# Fitting a helical minibinder to a peptidylprolyl isomerase

The surface covered by the binder was a patch of strands and neighbouring loops on a peptidylprolyl isomerase from Bacteroidota. It mixed aromatic and aliphatic side chains with polar and acidic ones.

Target sequence: MKKYIVIILAAFALFACESSKNYSVQVANQKKKIKEYIAKHNLNILSSYPKDSVFKPADYLWENEDSIVFHLTQKGNGREVKVGDIVQVRWVQYTLDGKDSVSYWTTSDLSFPLEIMYNPNSAAERNNLNCIGWQSAIGKMKHSGAVADIIIPSPIGLLHAFNSVTAYRYKFTFLVLPK

Starting binder, 76 residues: PPPPSPETRAFGEFLARNSDLGRRAYEVFEAARDDKSPERKAEVQRQVQELQEEARTLGIRQAFSFRVQVLMRRYG

Predicted structure:
Amino acid sequence: MKKYIVIILAAFALFACESSKNYSVQVANQKKKIKEYIAKHNLNILSSYPKDSVFKPADYLWENEDSIVFHLTQKGNGREVKVGDIVQVRWVQYTLDGKDSVSYWTTSDLSFPLEIMYNPNSAAERNNLNCIGWQSAIGKMKHSGAVADIIIPSPIGLLHAFNSVTAYRYKFTFLVLPK
Amino acid sequence: PPPPSPETRAFGEFLARNSDLGRRAYEVFEAARDDKSPERKAEVQRQVQELQEEARTLGIRQAFSFRVQVLMRRYG
Repeated sequence: MKKYIVIILAAFALFACESSKNYSVQVANQKKKIKEYIAKHNLNILSSYPKDSVFKPADYLWENEDSIVFHLTQKGNGREVKVGDIVQVRWVQYTLDGKDSVSYWTTSDLSFPLEIMYNPNSAAERNNLNCIGWQSAIGKMKHSGAVADIIIPSPIGLLHAFNSVTAYRYKFTFLVLPK
Repeated sequence: PPPPSPETRAFGEFLARNSDLGRRAYEVFEAARDDKSPERKAEVQRQVQELQEEARTLGIRQAFSFRVQVLMRRYG
């Protein structure tokens, strides 16, 4: 009786440890893939936002490992986004190895604009149409019409990326809708 | 180039369905923009309710409700 209880408890502890190890391994693999991407492309990692808002071609902001990797490709010509603004977002999502992509960039009749509220401080439910990483990117892009190249780690990504523990790269833009 | 992974294809299909739903919502409001009668408003509400049920099936009811609010502001 006691012998079987100890064996069952040990088996349960090993199962729980293995489940935690599997997630921990996936997170470590994701971080490694992000660092491999940075090294492969010879990116220059910045710890703070450039004062003049000018990103040289290899300049990427990465404040910490839990934040987005961010590059402002093009300054926007429109007004600065404010909390509560409605924005239209467009992107191309890439796997870090570049083998897969999903485009929501075209303005074709089959690609109706996605509109979200800019609200970076809201505890939004995780879904596949908005994420903390996009909100963070919009705030760093500042002006309507800006274009960014970003890497979003899974904990602040879309639901499908969170579930697969996968970081994705985005070519990302937004337009602030008029009031 | 090789075909996209099942995960990438599923996400693309979801986006296409959400895009189609958004376009159909826009068309409901656009078709009614010049008719402010109570009868047309009731018909718009009925059409939106049908689309809202599709949004629920896709798991995007809240996102679709937000889109309707945006369209209501635009078409006044």

The binder's opening loop and first helix ran from target Asp100, past Trp91 and Tyr104, to Phe112. Its third helix lay against target Ile86, Ile116 and Met117. Throughout, residues numbered above 76 belong to the target, and the rest to the binder.

All structures and changes in binding were computed, and none was measured. Each mutant was built on, and compared with, the best design so far, called the current lead.

## 1. p.Ser19Asn + p.Phe66Leu

The binder bearing p.Ser19Asn + p.Phe66Leu was predicted to stick to the target better than the starting design. In the first helix, Ser19 had hydrogen-bonded to the backbone of target Leu110 and Phe112. Asn19 bonded to the backbone of Ser111 and Phe112 and also to Tyr104, its longer amide bridging a loop and a strand.

In the third helix, Leu66 exchanged the old ring's contact with target Met117 for one with Glu115, and binder Arg67 formed a salt bridge to that glutamate. Either mutation could have supplied the gain, and both were carried forward in the new lead.

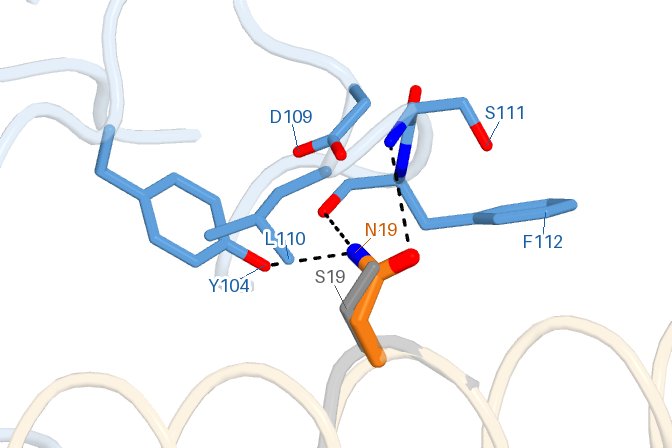
The p.Ser19Asn site, with the old side chain in gray, the new one in orange, and target residues including Tyr104, Ser111 and Phe112 in blue. Each close-up shows one of several predicted models, with close polar atoms joined by dashes; some don't hold up in repeat predictions, and the text doesn't count them.

## 2. p.Asn18Gln + p.Arg67Gln

When p.Asn18Gln + p.Arg67Gln was applied, binding was expected to weaken, so the current lead stayed. Gln18, in the first helix, remained against target Leu129 and added a hydrogen bond to Tyr104. Neutral Gln67 gave up the salt bridge to Glu115 and only grazed Phe112, while binder Leu66 and Val70 also came away from Glu115. In this pairing, the new hydrogen bond apparently did not make up for the looser third helix.

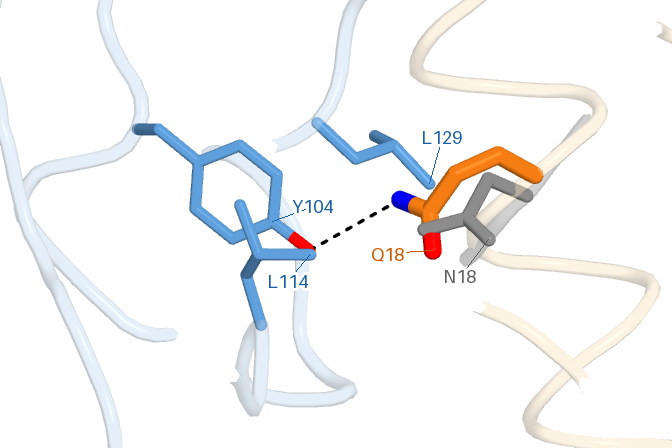
The p.Asn18Gln site beside target Tyr104, Leu114 and Leu129.

## 3. p.Phe14His + p.Arg67Trp

The predicted outcome of p.Phe14His + p.Arg67Trp was a much less stable complex, and the pair was dropped. Phe14, in the first helix, had rested on target loop residues Asn128 and Leu129. The smaller, more polar histidine hydrogen-bonded to Asn128 but left the leucine.

Trp67 lay against target Phe112, Glu115 and Leu129, and binder Arg74 took over the salt bridge. Lost hydrophobic cover at position 14 was a plausible cost, although the bulky tryptophan could also have contributed.

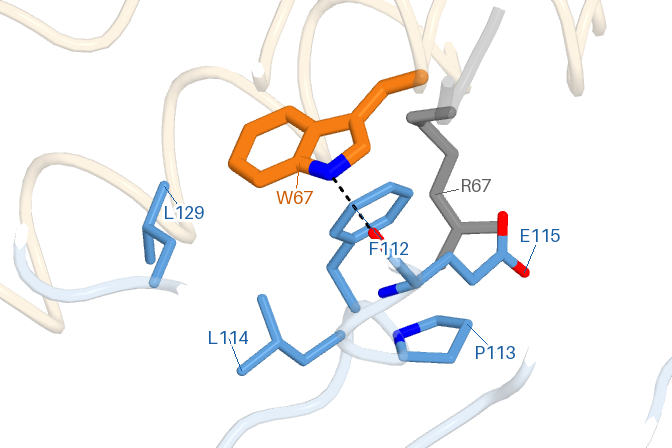
The p.Arg67Trp site with target Phe112, Glu115 and Leu129.

## 4. p.Leu66Phe + p.Arg67Lys

With p.Leu66Phe + p.Arg67Lys in place, modelled binding was weaker than for the current lead, which was retained. The restored Phe66 regained target Met117, and Lys67 preserved the salt bridge to Glu115 but lacked arginine's contact with Phe112. Farther away, binder Ser5 lost a hydrogen bond to target Asp100, and Thr8 lost its packing there. A reasonable local fit may therefore have come at the expense of the other end of the interface.

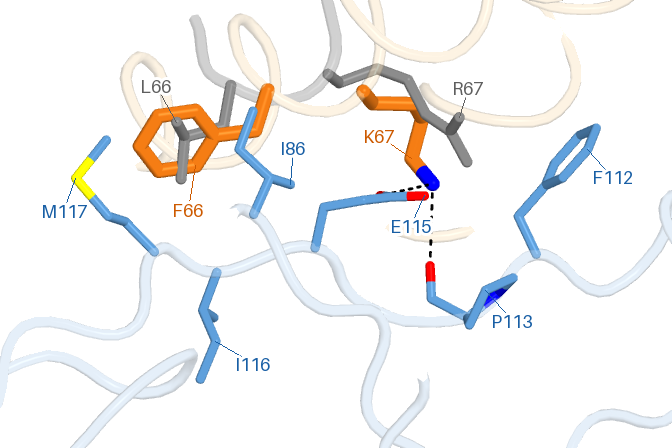
The p.Leu66Phe + p.Arg67Lys sites with target Ile86, Phe112, Glu115 and Met117.

## 5. p.Glu7Ala + p.Ala55Asp

The binder bearing p.Glu7Ala + p.Ala55Asp was predicted to hold the target less well than the current lead and was set aside. Neither position 7 in the first helix nor position 55 in the second touched the target consistently, before or after, so the contacts did not explain the result. Aspartate favors helices much less than alanine does, which made an effect on the binder's own fold one possibility.

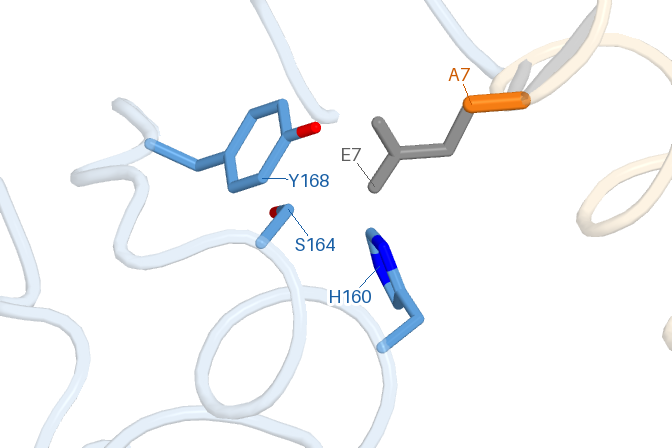
The p.Glu7Ala site, shown with target His160, Ser164 and Tyr168.

## 6. p.Ser5Asn + p.Phe11Ser

Applying p.Ser5Asn + p.Phe11Ser was expected to weaken binding greatly, and neither mutation was kept. Ser5, in the opening loop, had hydrogen-bonded to target Asp100. Asn5 did not, and the bond from binder Thr8 disappeared too.

In the first helix, Phe11 had nestled among target Trp91, Gln93, Val102, Leu158 and His160, whereas the small serine reached only His160. A polar anchor and a largely hydrophobic one were thus removed together, leaving their shares of the loss unknown.

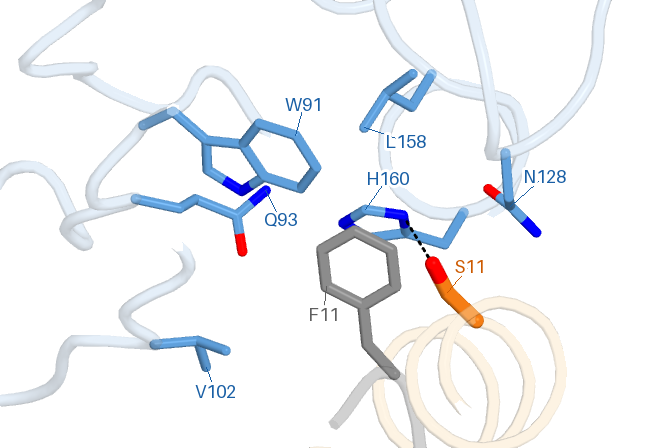
The p.Phe11Ser site among target Trp91, Gln93, Val102, Leu158 and His160.

## 7. p.Glu7Ala + p.Arg67Gln

The computed effect of p.Glu7Ala + p.Arg67Gln was to stabilize the complex, and this mutant became the current lead. Ala7 again made no lasting contact. Gln67 left target Phe112 and Glu115 for Leu129, and the third helix settled differently: Leu66 moved from target Ile86 to Asn127, Arg73 gained Met117, and Arg74 gained Ile86.

Each mutation had already appeared in a losing pair, so its partner evidently mattered. The new seating of the helix may have produced the gain, but neither mutation was tested alone.

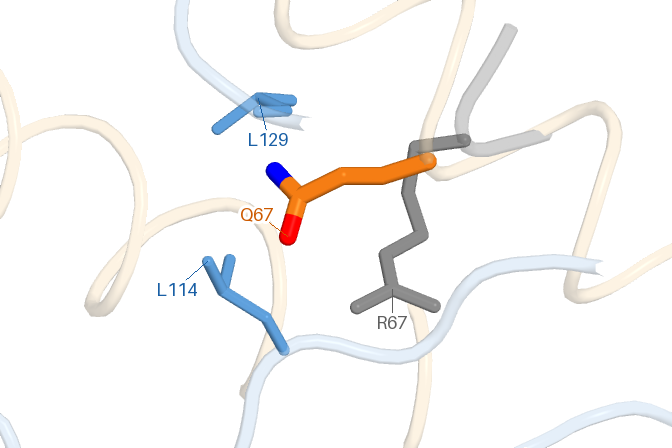
The p.Arg67Gln site near target Leu114 and Leu129, with the old binder superimposed on the new pose.

## 8. p.Asn19Met + p.Arg73Phe

With p.Asn19Met + p.Arg73Phe in place, predicted binding fell below that of the current lead, and the mutant was discarded. Met19 touched target Tyr104, Phe112 and Leu114 but could not reproduce asparagine's hydrogen bonds. In the third helix, Phe73 met Ile86 and Met117 as arginine had, while binder Arg74 slipped off Ile86. Nonpolar packing at position 19 seemed a poor exchange for bonds to a hydroxyl and a loop backbone, though Phe73 may have shared the blame.

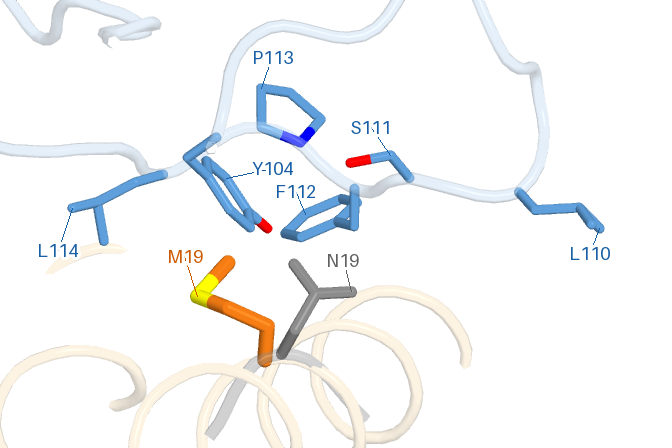
The p.Asn19Met site with target Tyr104, Phe112 and Leu114.

## 9. p.Ser5Glu + p.Leu71Phe

The binder bearing p.Ser5Glu + p.Leu71Phe was predicted to stick far less well, leaving the current lead unchanged. Glu5 kept a backbone hydrogen bond to target Asp100 but replaced serine's hydroxyl with a negative charge close to that acid, probably causing repulsion. In the third helix, Leu71 had only brushed Glu115, whereas Phe71 leaned on Phe112, and binder Arg74 again lost Ile86. The added aromatic contact did not rescue the pair.

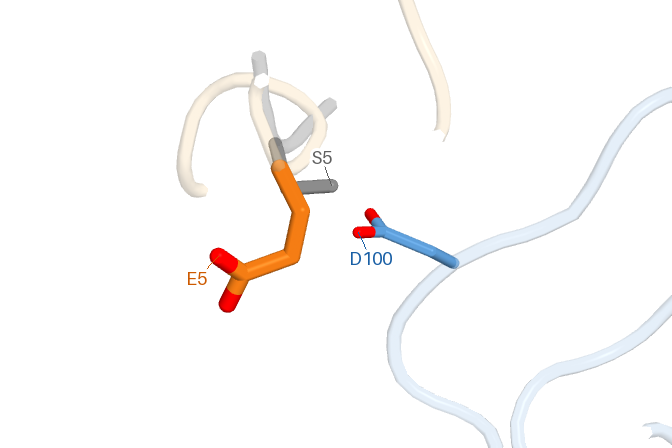
The p.Ser5Glu site beside target Asp100.

## 10. p.Leu71Gln + p.Arg74Gln

When p.Leu71Gln + p.Arg74Gln was applied, the grip on the target was expected to weaken sharply, and the pair was rejected. Position 71 stayed marginal to the interface. Arg74, near the end of the third helix, had lain against target Ile86 and Leu177 while pairing its charge with Glu115. The shorter, neutral glutamine did neither, and binder Leu66 and Gln67 left Asn127 and Leu129. Arginine's combination of reach and charge had probably helped to seat this helix.

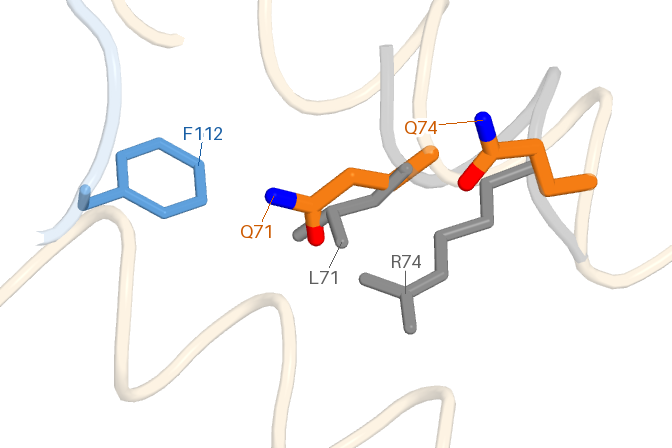
The p.Leu71Gln + p.Arg74Gln sites and target Phe112, with the old binder superimposed on the new pose.

## 11. p.Leu15Ile + p.Arg73Glu

The modelled outcome of p.Leu15Ile + p.Arg73Glu was a strongly destabilized complex, so the current lead stood. Leu15, in the first helix, had spanned target Trp91 and Tyr104. Isoleucine, which branches closer to the backbone, reached only Trp91. Glu73 lost arginine's contacts with Ile86 and Met117, and binder Gln67 came off Leu129. Both the altered branching and a short acid facing a nonpolar patch could have been costly.

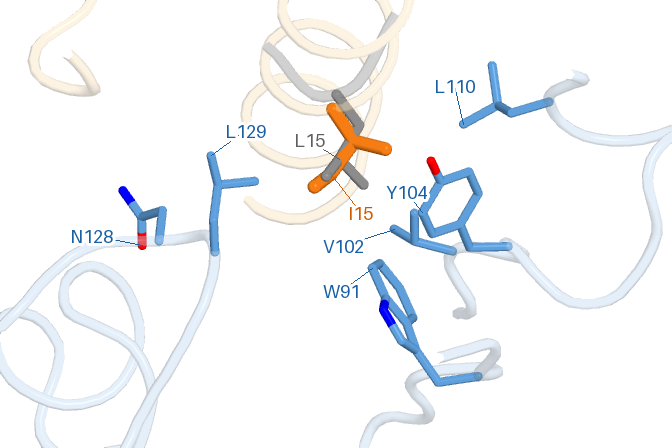
The p.Leu15Ile site with target Trp91, Val102 and Tyr104.

## 12. p.Phe14Tyr + p.Val70Ala

With p.Phe14Tyr + p.Val70Ala in place, computed binding was far weaker than for the current lead, and neither mutation advanced. Tyr14 still met target Asn128 and Leu129, and Ala70, in the third helix, still met Ile86 and Glu115. These unchanged partners explained little, although binder Leu66 lost Asn127 and Arg74 lost Ile86. Alanine may have filled the space less completely, or the added hydroxyl may have been poorly accommodated.

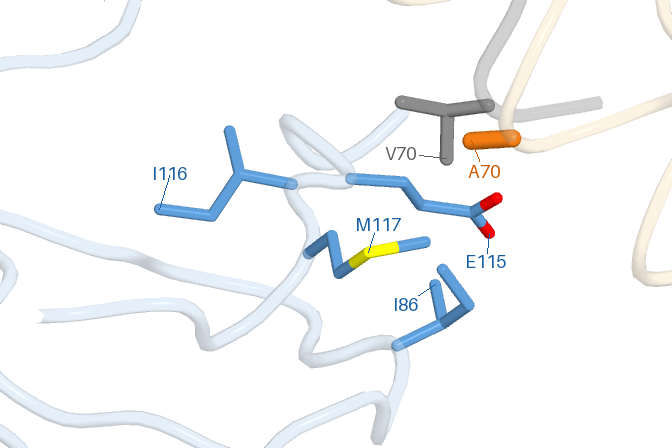
The p.Val70Ala site with target Ile86, Glu115, Ile116 and Met117.

## 13. p.Gly12Ala + p.Phe14His

The binder bearing p.Gly12Ala + p.Phe14His was predicted to bind much less well than the current lead and was not kept. Position 12, in the first helix, had no stable target partner as either residue. His14 retained target Asn128 but lost Leu129, as in mutant 3. The repetition suggested that this loop preferred phenylalanine's nonpolar ring, although histidine was accompanied by another mutation both times.

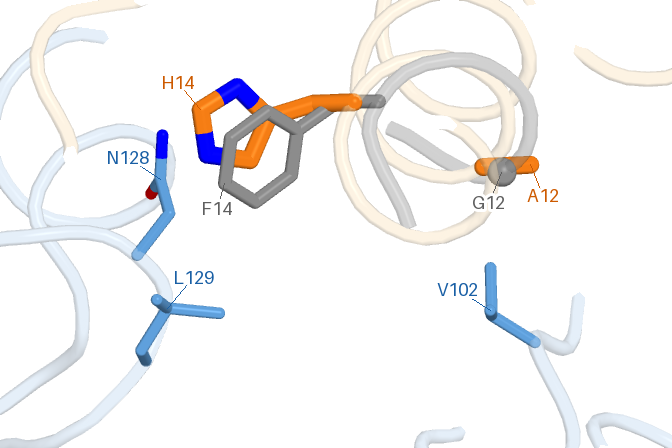
The p.Gly12Ala + p.Phe14His sites with target Val102, Asn128 and Leu129.

## 14. p.Leu15Ala + p.Asn19Asp

Applying p.Leu15Ala + p.Asn19Asp was expected to weaken binding severely, so the current lead remained. Ala15 no longer reached target Trp91 or Tyr104. Asp19 merely skimmed Leu110 and Ser111, and the binder adopted a different pose. Aspartate resembles asparagine in shape, but its charged side chain cannot donate a hydrogen bond to a backbone carbonyl. Losing neighbouring hydrophobic and polar attachments probably unseated the first helix.

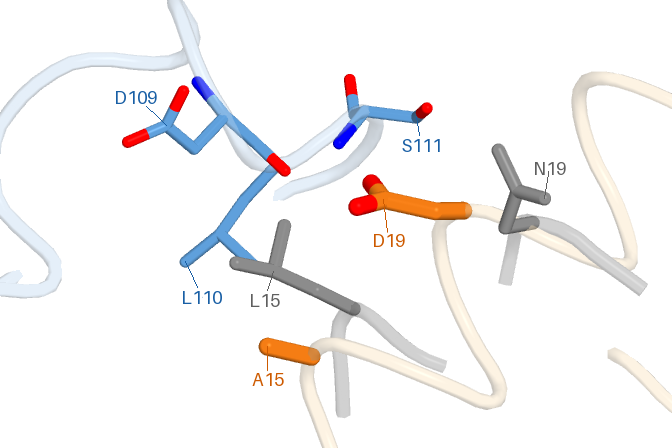
The p.Leu15Ala + p.Asn19Asp sites near target Asp109, Leu110 and Ser111, with the old binder superimposed on the new pose.

## 15. p.Phe11Tyr + p.Tyr26Phe

The predicted result of p.Phe11Tyr + p.Tyr26Phe was a far less stable complex, and the mutant was dropped. Tyr11 gained a hydrogen bond to the backbone of target Asn128 but lost Trp91. Farther along the first helix, Phe26 kept tyrosine's contact with Phe112. Binder Leu66, Gln67 and Arg74 also lost packing. The hydroxyl at position 11 may have drawn the ring out of its seat, though a cost from removing the one at position 26 could not be excluded.

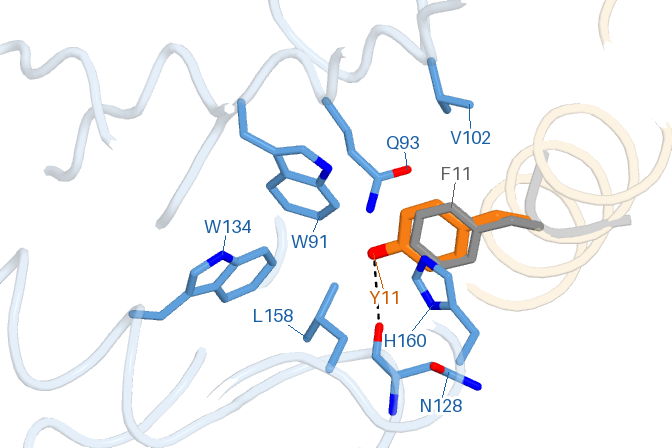
The p.Phe11Tyr site among target Trp91, Gln93, Asn128, Leu158 and His160.

## The final design and what the target wants

The best design overall was mutant 7, which differed from the start by p.Glu7Ala + p.Ser19Asn + p.Phe66Leu + p.Arg67Gln.

Final sequence: PPPPSPATRAFGEFLARNNDLGRRAYEVFEAARDDKSPERKAEVQRQVQELQEEARTLGIRQAFSLQVQVLMRRYG

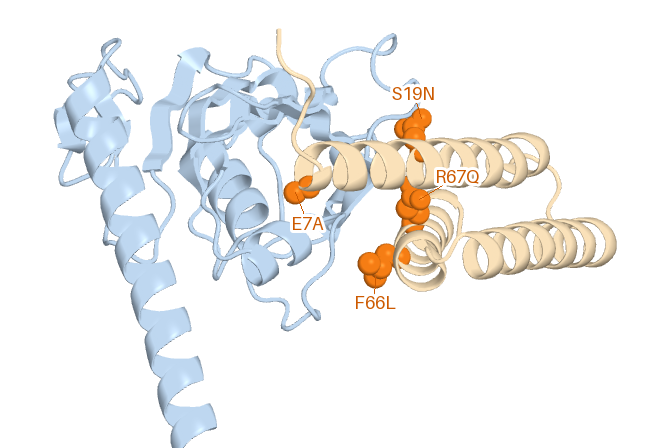
The whole final complex, with the target in pale blue, the binder in pale orange, and side chains that differ from the start as orange spheres.

Because mutations came in pairs, the preferences at single positions remained inferences. At the start of the binder, the predictions favored small hydroxyl residues, Ser5 and Thr8, against target Asp100. Along the first helix they favored nonpolar side chains of particular shapes: Phe11 by target Trp91 and Leu158, Phe14 on Leu129, and Leu15 across Trp91 and Tyr104. A neutral amide, Asn19, linked Tyr104 to the backbone of Phe112.

In the third helix, they favored Leu66 and Gln67 against target Asn127 and Leu129, although the value of Gln67 depended on context. Val70 and the long side chains of Arg73 and Arg74 covered target Ile86, with Arg74 also supplying a positive charge for Glu115.

The predictions argued against acids at binder positions 5, 19 and 73, smaller side chains at 11, 15 and 70, more polar rings at 11 and 14, and removal of the charge at 74. Several losing mutants gained a hydrogen bond, so a new contact was best judged alongside what the rest of the interface gave up.